The site on very short patch repair endonuclease, a bacterial DNA repair enzyme, poses a mixed chemical problem. Its helices and strands place greasy side chains among charged ones, beside a loop with exposed backbone. A binder has to cover the nonpolar surface without leaving polar groups unpartnered.

Target sequence: MERQRRKDTAPEVAVRRVLRTLGRRYRLNPPDLPGSPDVANKGERWAVFVHGCYWHQHPGCRRATVPANNRAWWIAKFEKNRERDARKVADLEALGFEVAVVWECETRSEDLLRERLERWLSSAAPAHAQSSGPRNT

Starting nanobody: QVQLQESGGGLVQAGGSLRLSCAASGSSFRIDSAGWYRQAPGKLRELVAAINILGSINYADSVKGRFTISRDNAKNTVYLQMNSLKAEDTAVYYCNAERGMGRNAGDYWGQGTQVTVSS

The predicted pose of the binder on its target:
Amino acid sequence: MERQRRKDTAPEVAVRRVLRTLGRRYRLNPPDLPGSPDVANKGERWAVFVHGCYWHQHPGCRRATVPANNRAWWIAKFEKNRERDARKVADLEALGFEVAVVWECETRSEDLLRERLERWLSSAAPAHAQSSGPRNT
Amino acid sequence: QVQLQESGGGLVQAGGSLRLSCAASGSSFRIDSAGWYRQAPGKLRELVAAINILGSINYADSVKGRFTISRDNAKNTVYLQMNSLKAEDTAVYYCNAERGMGRNAGDYWGQGTQVTVSS
Repeated sequence: MERQRRKDTAPEVAVRRVLRTLGRRYRLNPPDLPGSPDVANKGERWAVFVHGCYWHQHPGCRRATVPANNRAWWIAKFEKNRERDARKVADLEALGFEVAVVWECETRSEDLLRERLERWLSSAAPAHAQSSGPRNT
Repeated sequence: QVQLQESGGGLVQAGGSLRLSCAASGSSFRIDSAGWYRQAPGKLRELVAAINILGSINYADSVKGRFTISRDNAKNTVYLQMNSLKAEDTAVYYCNAERGMGRNAGDYWGQGTQVTVSS
């Protein structure tokens, strides 16, 4: 029985490590969420996409090159990828999720990644967790 | 709603200098990464310089050593110092800024500022 090799990239591993350091629980690639985010927490309503800078064409990034051969085809391919990526974020936001996009190049400093994710996750906390006021029901 | 506003463009003699600024306005927008792009008439828009959240910088080969991108996080502003300007630098310059986390994650574009370098 061949073991399916995990396809975890170094950026994906870095994000998961930081989330564990922050004490946050998550599911990998939950199949019932639109866009199949790399990690998510349905109860807390947040999701993270970890994007390779080449395939998702990170604006301004040195890794976001376009092959010279068949250049017009690649430009159209990458534009379609970017449109799909935007749709995935919008679909999750429409379900009430807070969404983060973490680029490959942004994972090289885990201290900075931790600071960003910590700040973001703190702002995504449910309002009742920060308030003792009356409830609507 | 986030808006990017470029300023500092204009007419300058070859060999001169300009400093472009790009300020983000609107509610609570923090710039994660930013860049400057330019488009000359009849040409595709091209990257000039970008700075990511780690401070890593990517310059187009045509501007290396002459242009410097920087940012001031307290002012939520990105700058492009353009020295030793050449006629070929004439273009509309656009600011791009990115928000990776939070509501409306994505990248944003300014409306552009004209830079004209006369011989």

Every gain or loss in binding here, like every structure, comes from computation rather than experiment. Numbering runs sequentially along each chain and follows no antibody scheme. Residues belong to the binder unless marked as the target's, and CDR1 to CDR3 are its variable loops. Each step modifies the best design so far and is compared with it.

## Step 1: positions 30 and 57

Problem: What do R30→S in CDR1 and I57→T in CDR2 do?

Solution: Predicted binding is essentially unchanged, so the starting design stays. Serine removes a positive charge near target R119 but finds no steady partner. Position 57 keeps its hydrogen bond to target R62, which uses the binder's backbone and so needs no particular side chain.

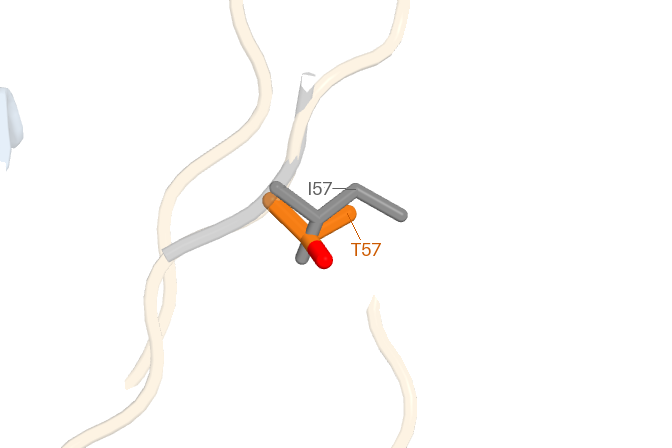
I57→T, with no target residue near enough to draw; close-ups show old side chains in gray, new ones in orange and target residues in blue. Each close-up shows one of several predicted models, with close polar atoms joined by dashes; the description keeps to bonds found in a majority of the models.

## Step 2: positions 33 and 104

Problem: How does the binder fare with S33→F in CDR1 and N104→Q in CDR3?

Solution: The pair is predicted to diminish binding sharply and is dropped. Originally, S33 grazes target H58 and the backbone of N104 hydrogen-bonds to target E93. The variant has no reliable pose, so neither enlargement can be singled out.

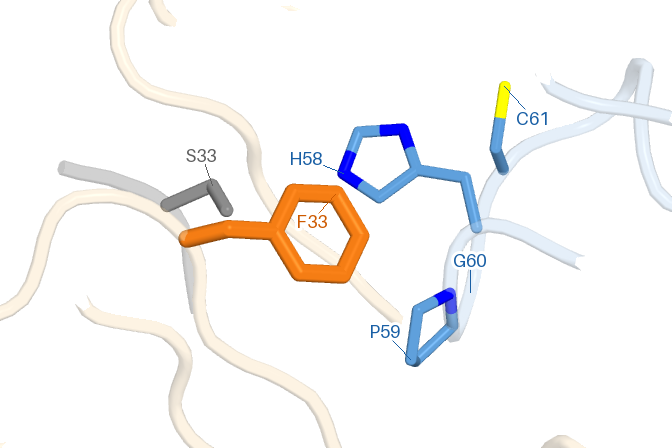
S33→F with target H58, P59, G60 and C61.

## Step 3: positions 32 and 102

Problem: What follows from D32→E in CDR1 with G102→S in CDR3?

Solution: Predicted binding diminishes, and neither is kept. E32 preserves the salt bridge to target R116. However, the backbone hydrogen bonds from G102 to target V99 and from G100 to target V101 disappear, although M101 gains contact with target V102. Glycine may fit this strand pairing better than serine, but its effect is not isolated.

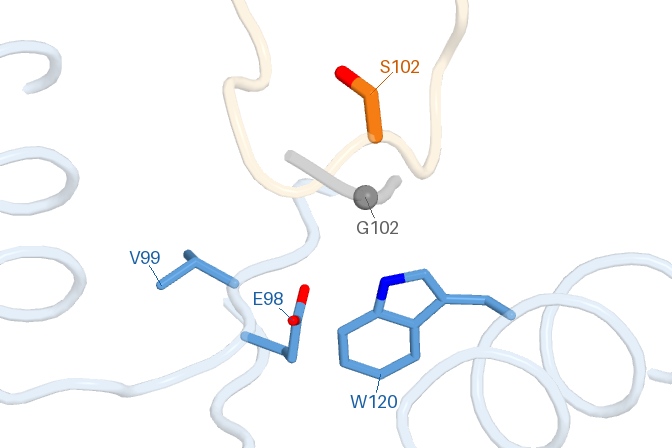
G102→S with target E98, V99 and W120.

## Step 4: positions 53 and 102

Problem: What happens with I53→L in CDR2 and G102→L?

Solution: A large drop in binding is predicted, ruling out the pair. I53 normally rests against target E106, L112 and R116, while G102 pairs with the target strand. Leucine branches differently from isoleucine and is much bulkier than glycine, but without a dependable pose the cause stays open.

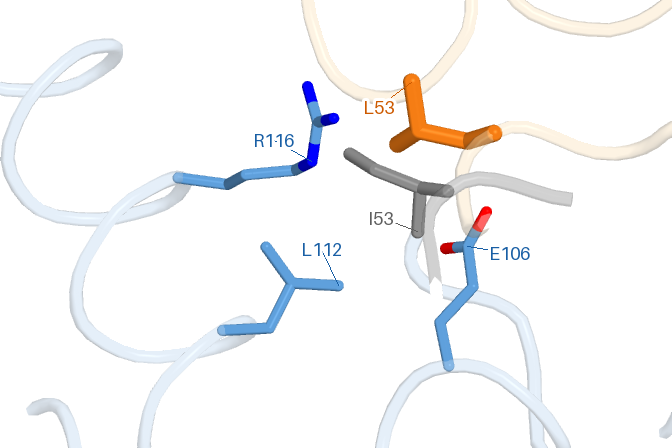
I53→L with target E106, L112 and R116.

## Step 5: positions 33 and 103

Problem: What is the effect of S33→D with R103→K in CDR3?

Solution: These substitutions are predicted to diminish binding greatly and are discarded. S33 only brushes target H58, and R103 only brushes target E93 and E98. Such light contacts do not explain the loss, and the variant yields no trustworthy pose.

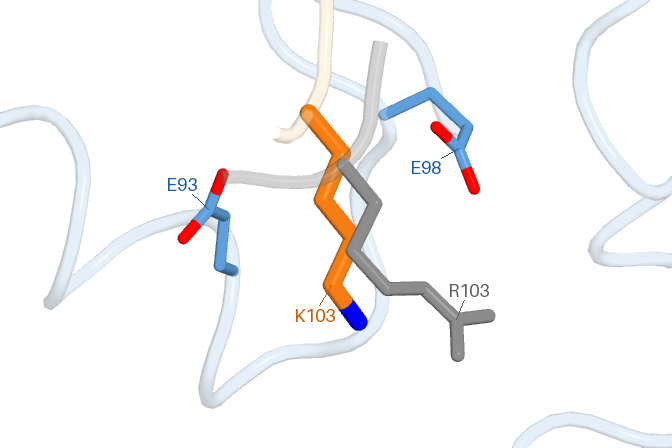
R103→K with target E93 and E98.

## Step 6: positions 54 and 58

Problem: How do L54→R and N58→E, both in CDR2, affect binding?

Solution: Modelled binding falls steeply, so the starting design remains. L54 lies against target L112, while N58 hydrogen-bonds to the backbone of target G60 and leans on target R62. Charges may suit neither role, since arginine is a poor partner for leucine and glutamate lacks asparagine's hydrogen-bond donor. No reliable pose is available to check this.

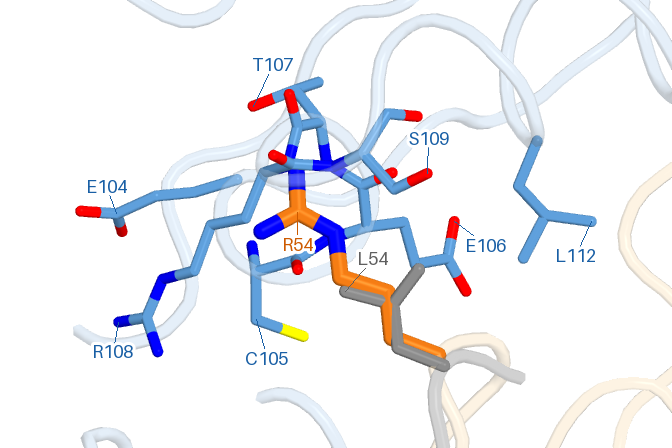
L54→R laid onto the earlier design's pose, with target residues including E106, R108, S109 and L112.

## Step 7: position 104

Problem: What does N104→S do by itself?

Solution: It is predicted to boost binding, giving a new best design so far. The backbone hydrogen bond to target E93 persists, and D107 now meets target P59, although G102 loses its bond to target V99. The smaller side chain may let CDR3 settle more comfortably, but the contacts alone do not establish why.

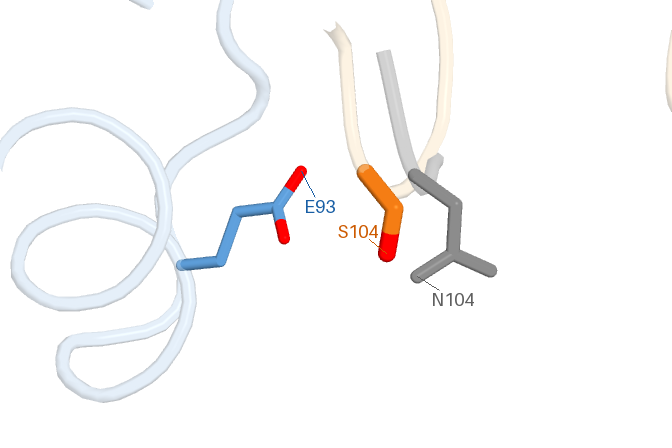
N104→S with target E93.

## Step 8: positions 30 and 104

Problem: What comes of R30→H with S104→I?

Solution: The prediction is for greatly diminished binding, and the pair is set aside. R30 was only skimming target R119, and histidine makes no lasting contact. I104 loses the backbone bond to target E93, and D107 leaves target P59. A bulky, branched residue at 104 plausibly displaces the loop, though H30 may contribute.

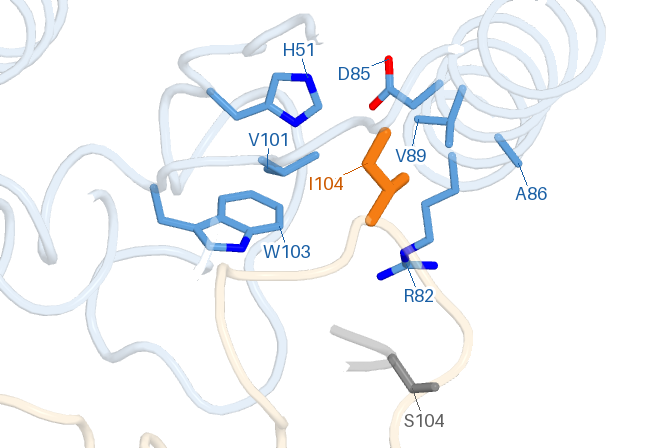
S104→I, with the old binder laid onto the new pose and target residues including R82, D85, V89 and V101.

## Step 9: positions 53 and 103

Problem: How does I53→L fare alongside R103→T?

Solution: Together they are predicted to diminish binding severely, and neither is retained. L53 touches the same target residues as isoleucine, and T103 hydrogen-bonds to target E93 where arginine rested against it. D32 and M101 gain some packing, but S104 loses its bond to target E93, N58 its bond to target R62, and D107 its contact with target P59. A new local bond can thus accompany losses across the interface.

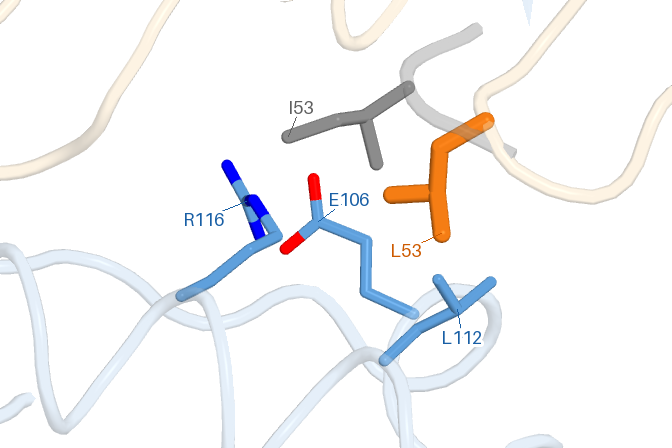
I53→L with target E106, L112 and R116.

## Step 10: positions 103 and 104

Problem: What results from the neighboring substitutions R103→Y and S104→R?

Solution: Binding is predicted to diminish, so both are dropped. Y103 trades contact with target E93 for target V89, V99 and V101, and R104 replaces the backbone bond to target E93 with a salt bridge. Farther away, Y37 loses its bond to target G60, N58 its bond to target R62, and I53 its contact with target L112. The reshaped CDR3 may gain its contacts at the expense of the rest of the binder.

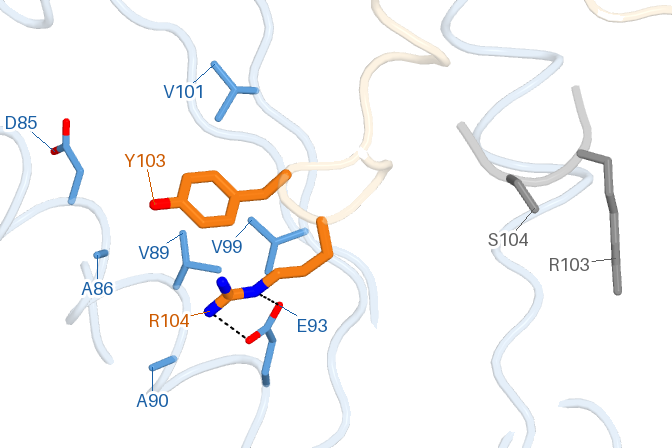
R103→Y and S104→R, with the old binder laid onto the new pose and target residues including V89, E93, V99 and V101.

## Step 11: positions 54 and 58

Problem: What about L54→P with N58→V?

Solution: A steep loss of binding is predicted, and the pair is not carried forward. Valine cannot make N58's side-chain hydrogen bonds to target G60 and R62. Proline restricts the backbone where L54 covers target L112. Either could matter, but the pose is too uncertain to tell.

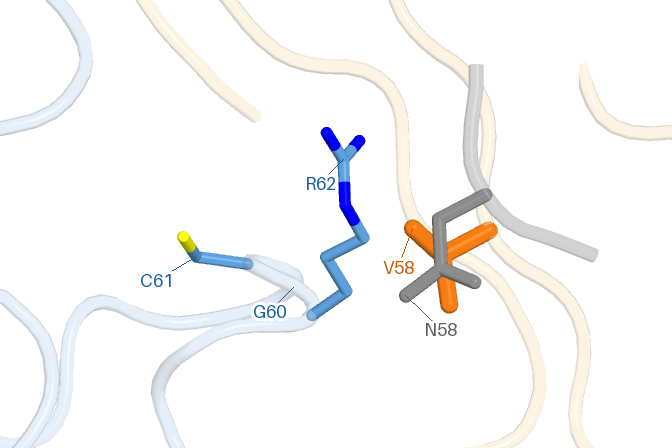
N58→V with target G60, C61 and R62.

## Step 12: positions 50 and 103

Problem: What do A50→E in CDR2 and R103→N do?

Solution: They are predicted to diminish binding heavily and are discarded. A50 sits against target G60, and R103 against target E93. A longer, charged side chain may not fit beside that glycine, although the second substitution and the lack of a credible pose leave this unresolved.

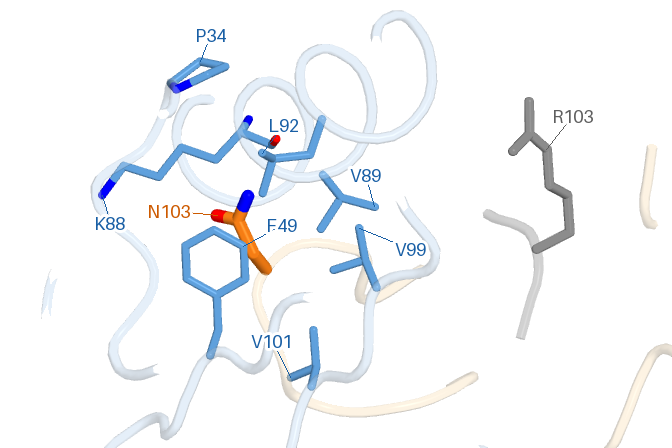
R103→N laid onto the earlier design's pose, with target residues including V89, L92, V99 and V101.

## Step 13: position 50

Problem: What is the effect of A50→L alone?

Solution: Predicted binding diminishes greatly, so alanine stays. Leucine still touches target G60, and N96 gains contact with target P59. But L47 no longer reaches target G60, N58 loses its bond to that residue's backbone, and I53 leaves target L112. The extra bulk probably props the surfaces apart, which would also fit the result with glutamate.

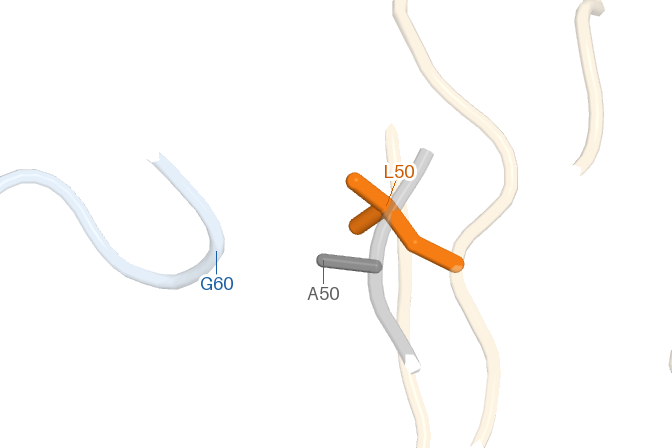
A50→L with target G60.

## Step 14: positions 105 and 107

Problem: How do A105→V and D107→N in CDR3 change things?

Solution: They are predicted to boost binding, and both join S104 in the best design so far. Alanine only grazed the target, whereas V105 packs against target V101 and hydrogen-bonds through its backbone to target E93. G102 regains its bond to target V99. N107 stays against target P59 but gives up the salt bridge to target R82. Better nonpolar filling may outweigh that loss, though the substitutions are not tested separately.

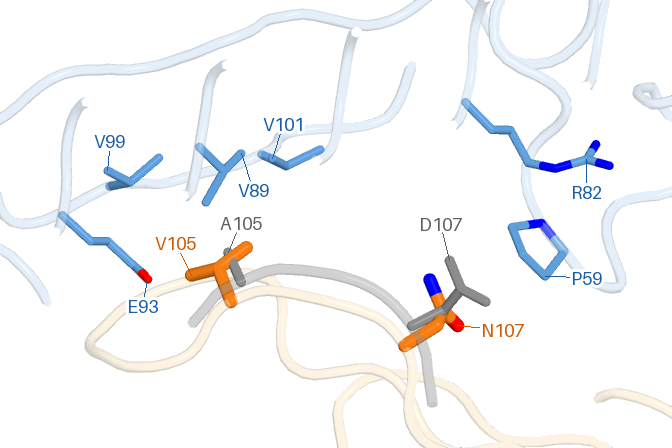
A105→V and D107→N with target P59, R82, V89, E93, V99 and V101.

## Step 15: positions 32 and 57

Problem: What happens when D32→T accompanies I57→T?

Solution: A boost in binding is predicted, and both are carried forward. T32 gives up the salt bridge to target R116 and only brushes it and target E106, while T57 keeps the backbone bond to target R62. Binder E98 gains packing on target W103, and R103 exchanges a salt bridge with target E98 for packing against it. Target R62 loses both its bond to N58 and the nearby positive charge of K64. Removing an acid near target E106 may help, but these mixed changes identify no single cause.

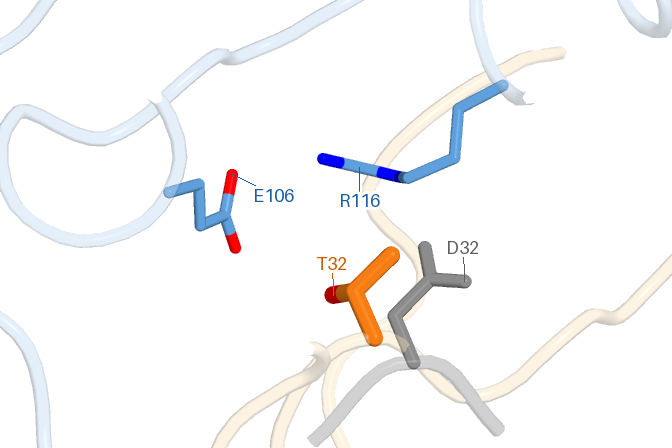
D32→T with target E106 and R116.

## Step 16: positions 27 and 33

Problem: What do S27→K and S33→F in CDR1 do?

Solution: The pair is predicted to diminish binding sharply and is left out. Position 27 has no steady target contact before or after. S33 lightly touches target H58 and E106, whereas F33 presses against target H58, G60 and C61, and R103 loses its packing on target E98. The ring may crowd the target loop, consistent with step 2, though it is never tested alone.

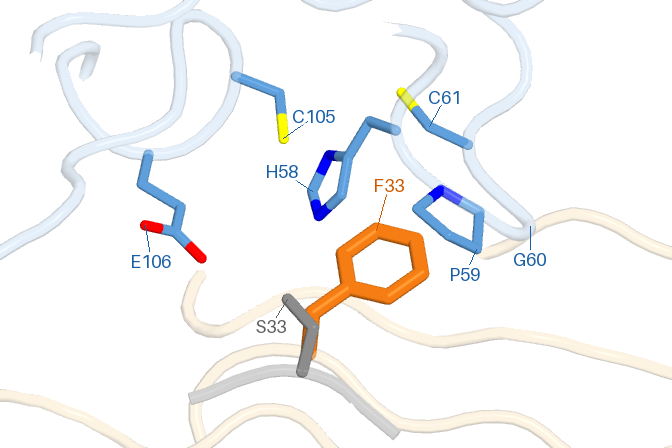
S33→F with target H58, P59, G60, C61, C105 and E106.

## What the predictions favor

The best design overall comes from step 15 and carries D32→T, I57→T, N104→S, A105→V and D107→N. It has a confidently modelled interface and is predicted to bind far better than the starting nanobody.

Final sequence: QVQLQESGGGLVQAGGSLRLSCAASGSSFRITSAGWYRQAPGKLRELVAAINILGSTNYADSVKGRFTISRDNAKNTVYLQMNSLKAEDTAVYYCNAERGMGRSVGNYWGQGTQVTVSS

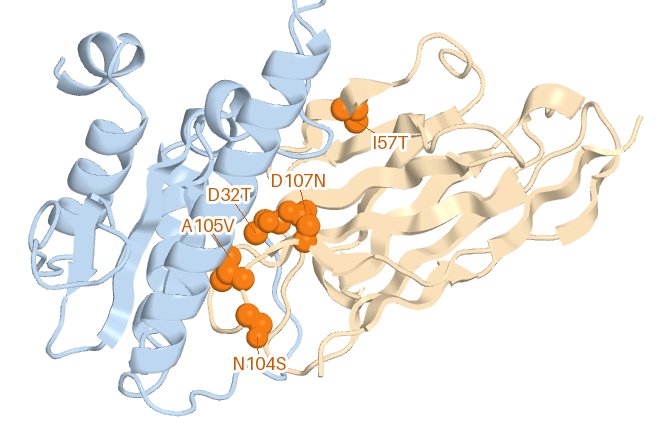
The whole final complex, with the target in pale blue, the binder in pale orange and side chains that differ from the start as orange spheres.

The predictions favor a CDR3 that lies along the target strand, with G100 and G102 pairing with the backbone of target V101 and V99. Between them, nonpolar M101 covers target A100, R116, L117 and W120. Small serine at 104 and, less certainly, valine at 105 suit the stretch whose backbone bonds to target E93. Binder E98 supplies hydrogen bonds to target H58 and W103.

Around target G60, the models favor a close fit, with small A50, nonpolar L47 and hydrogen bonds from Y37 and N58. Nonpolar I53 and L54 cover target L112, while position 57 works through its backbone and accepts isoleucine or threonine.

The clearest thing to avoid is bulk at 50. Larger residues at 33, 102 and 104 and replacements at 53, 54, 58 and 103 also fare poorly, though only in paired substitutions. Salt bridges from 32 and 107 appear dispensable, so on this target the predictions favor a snug overall fit over added charge pairs.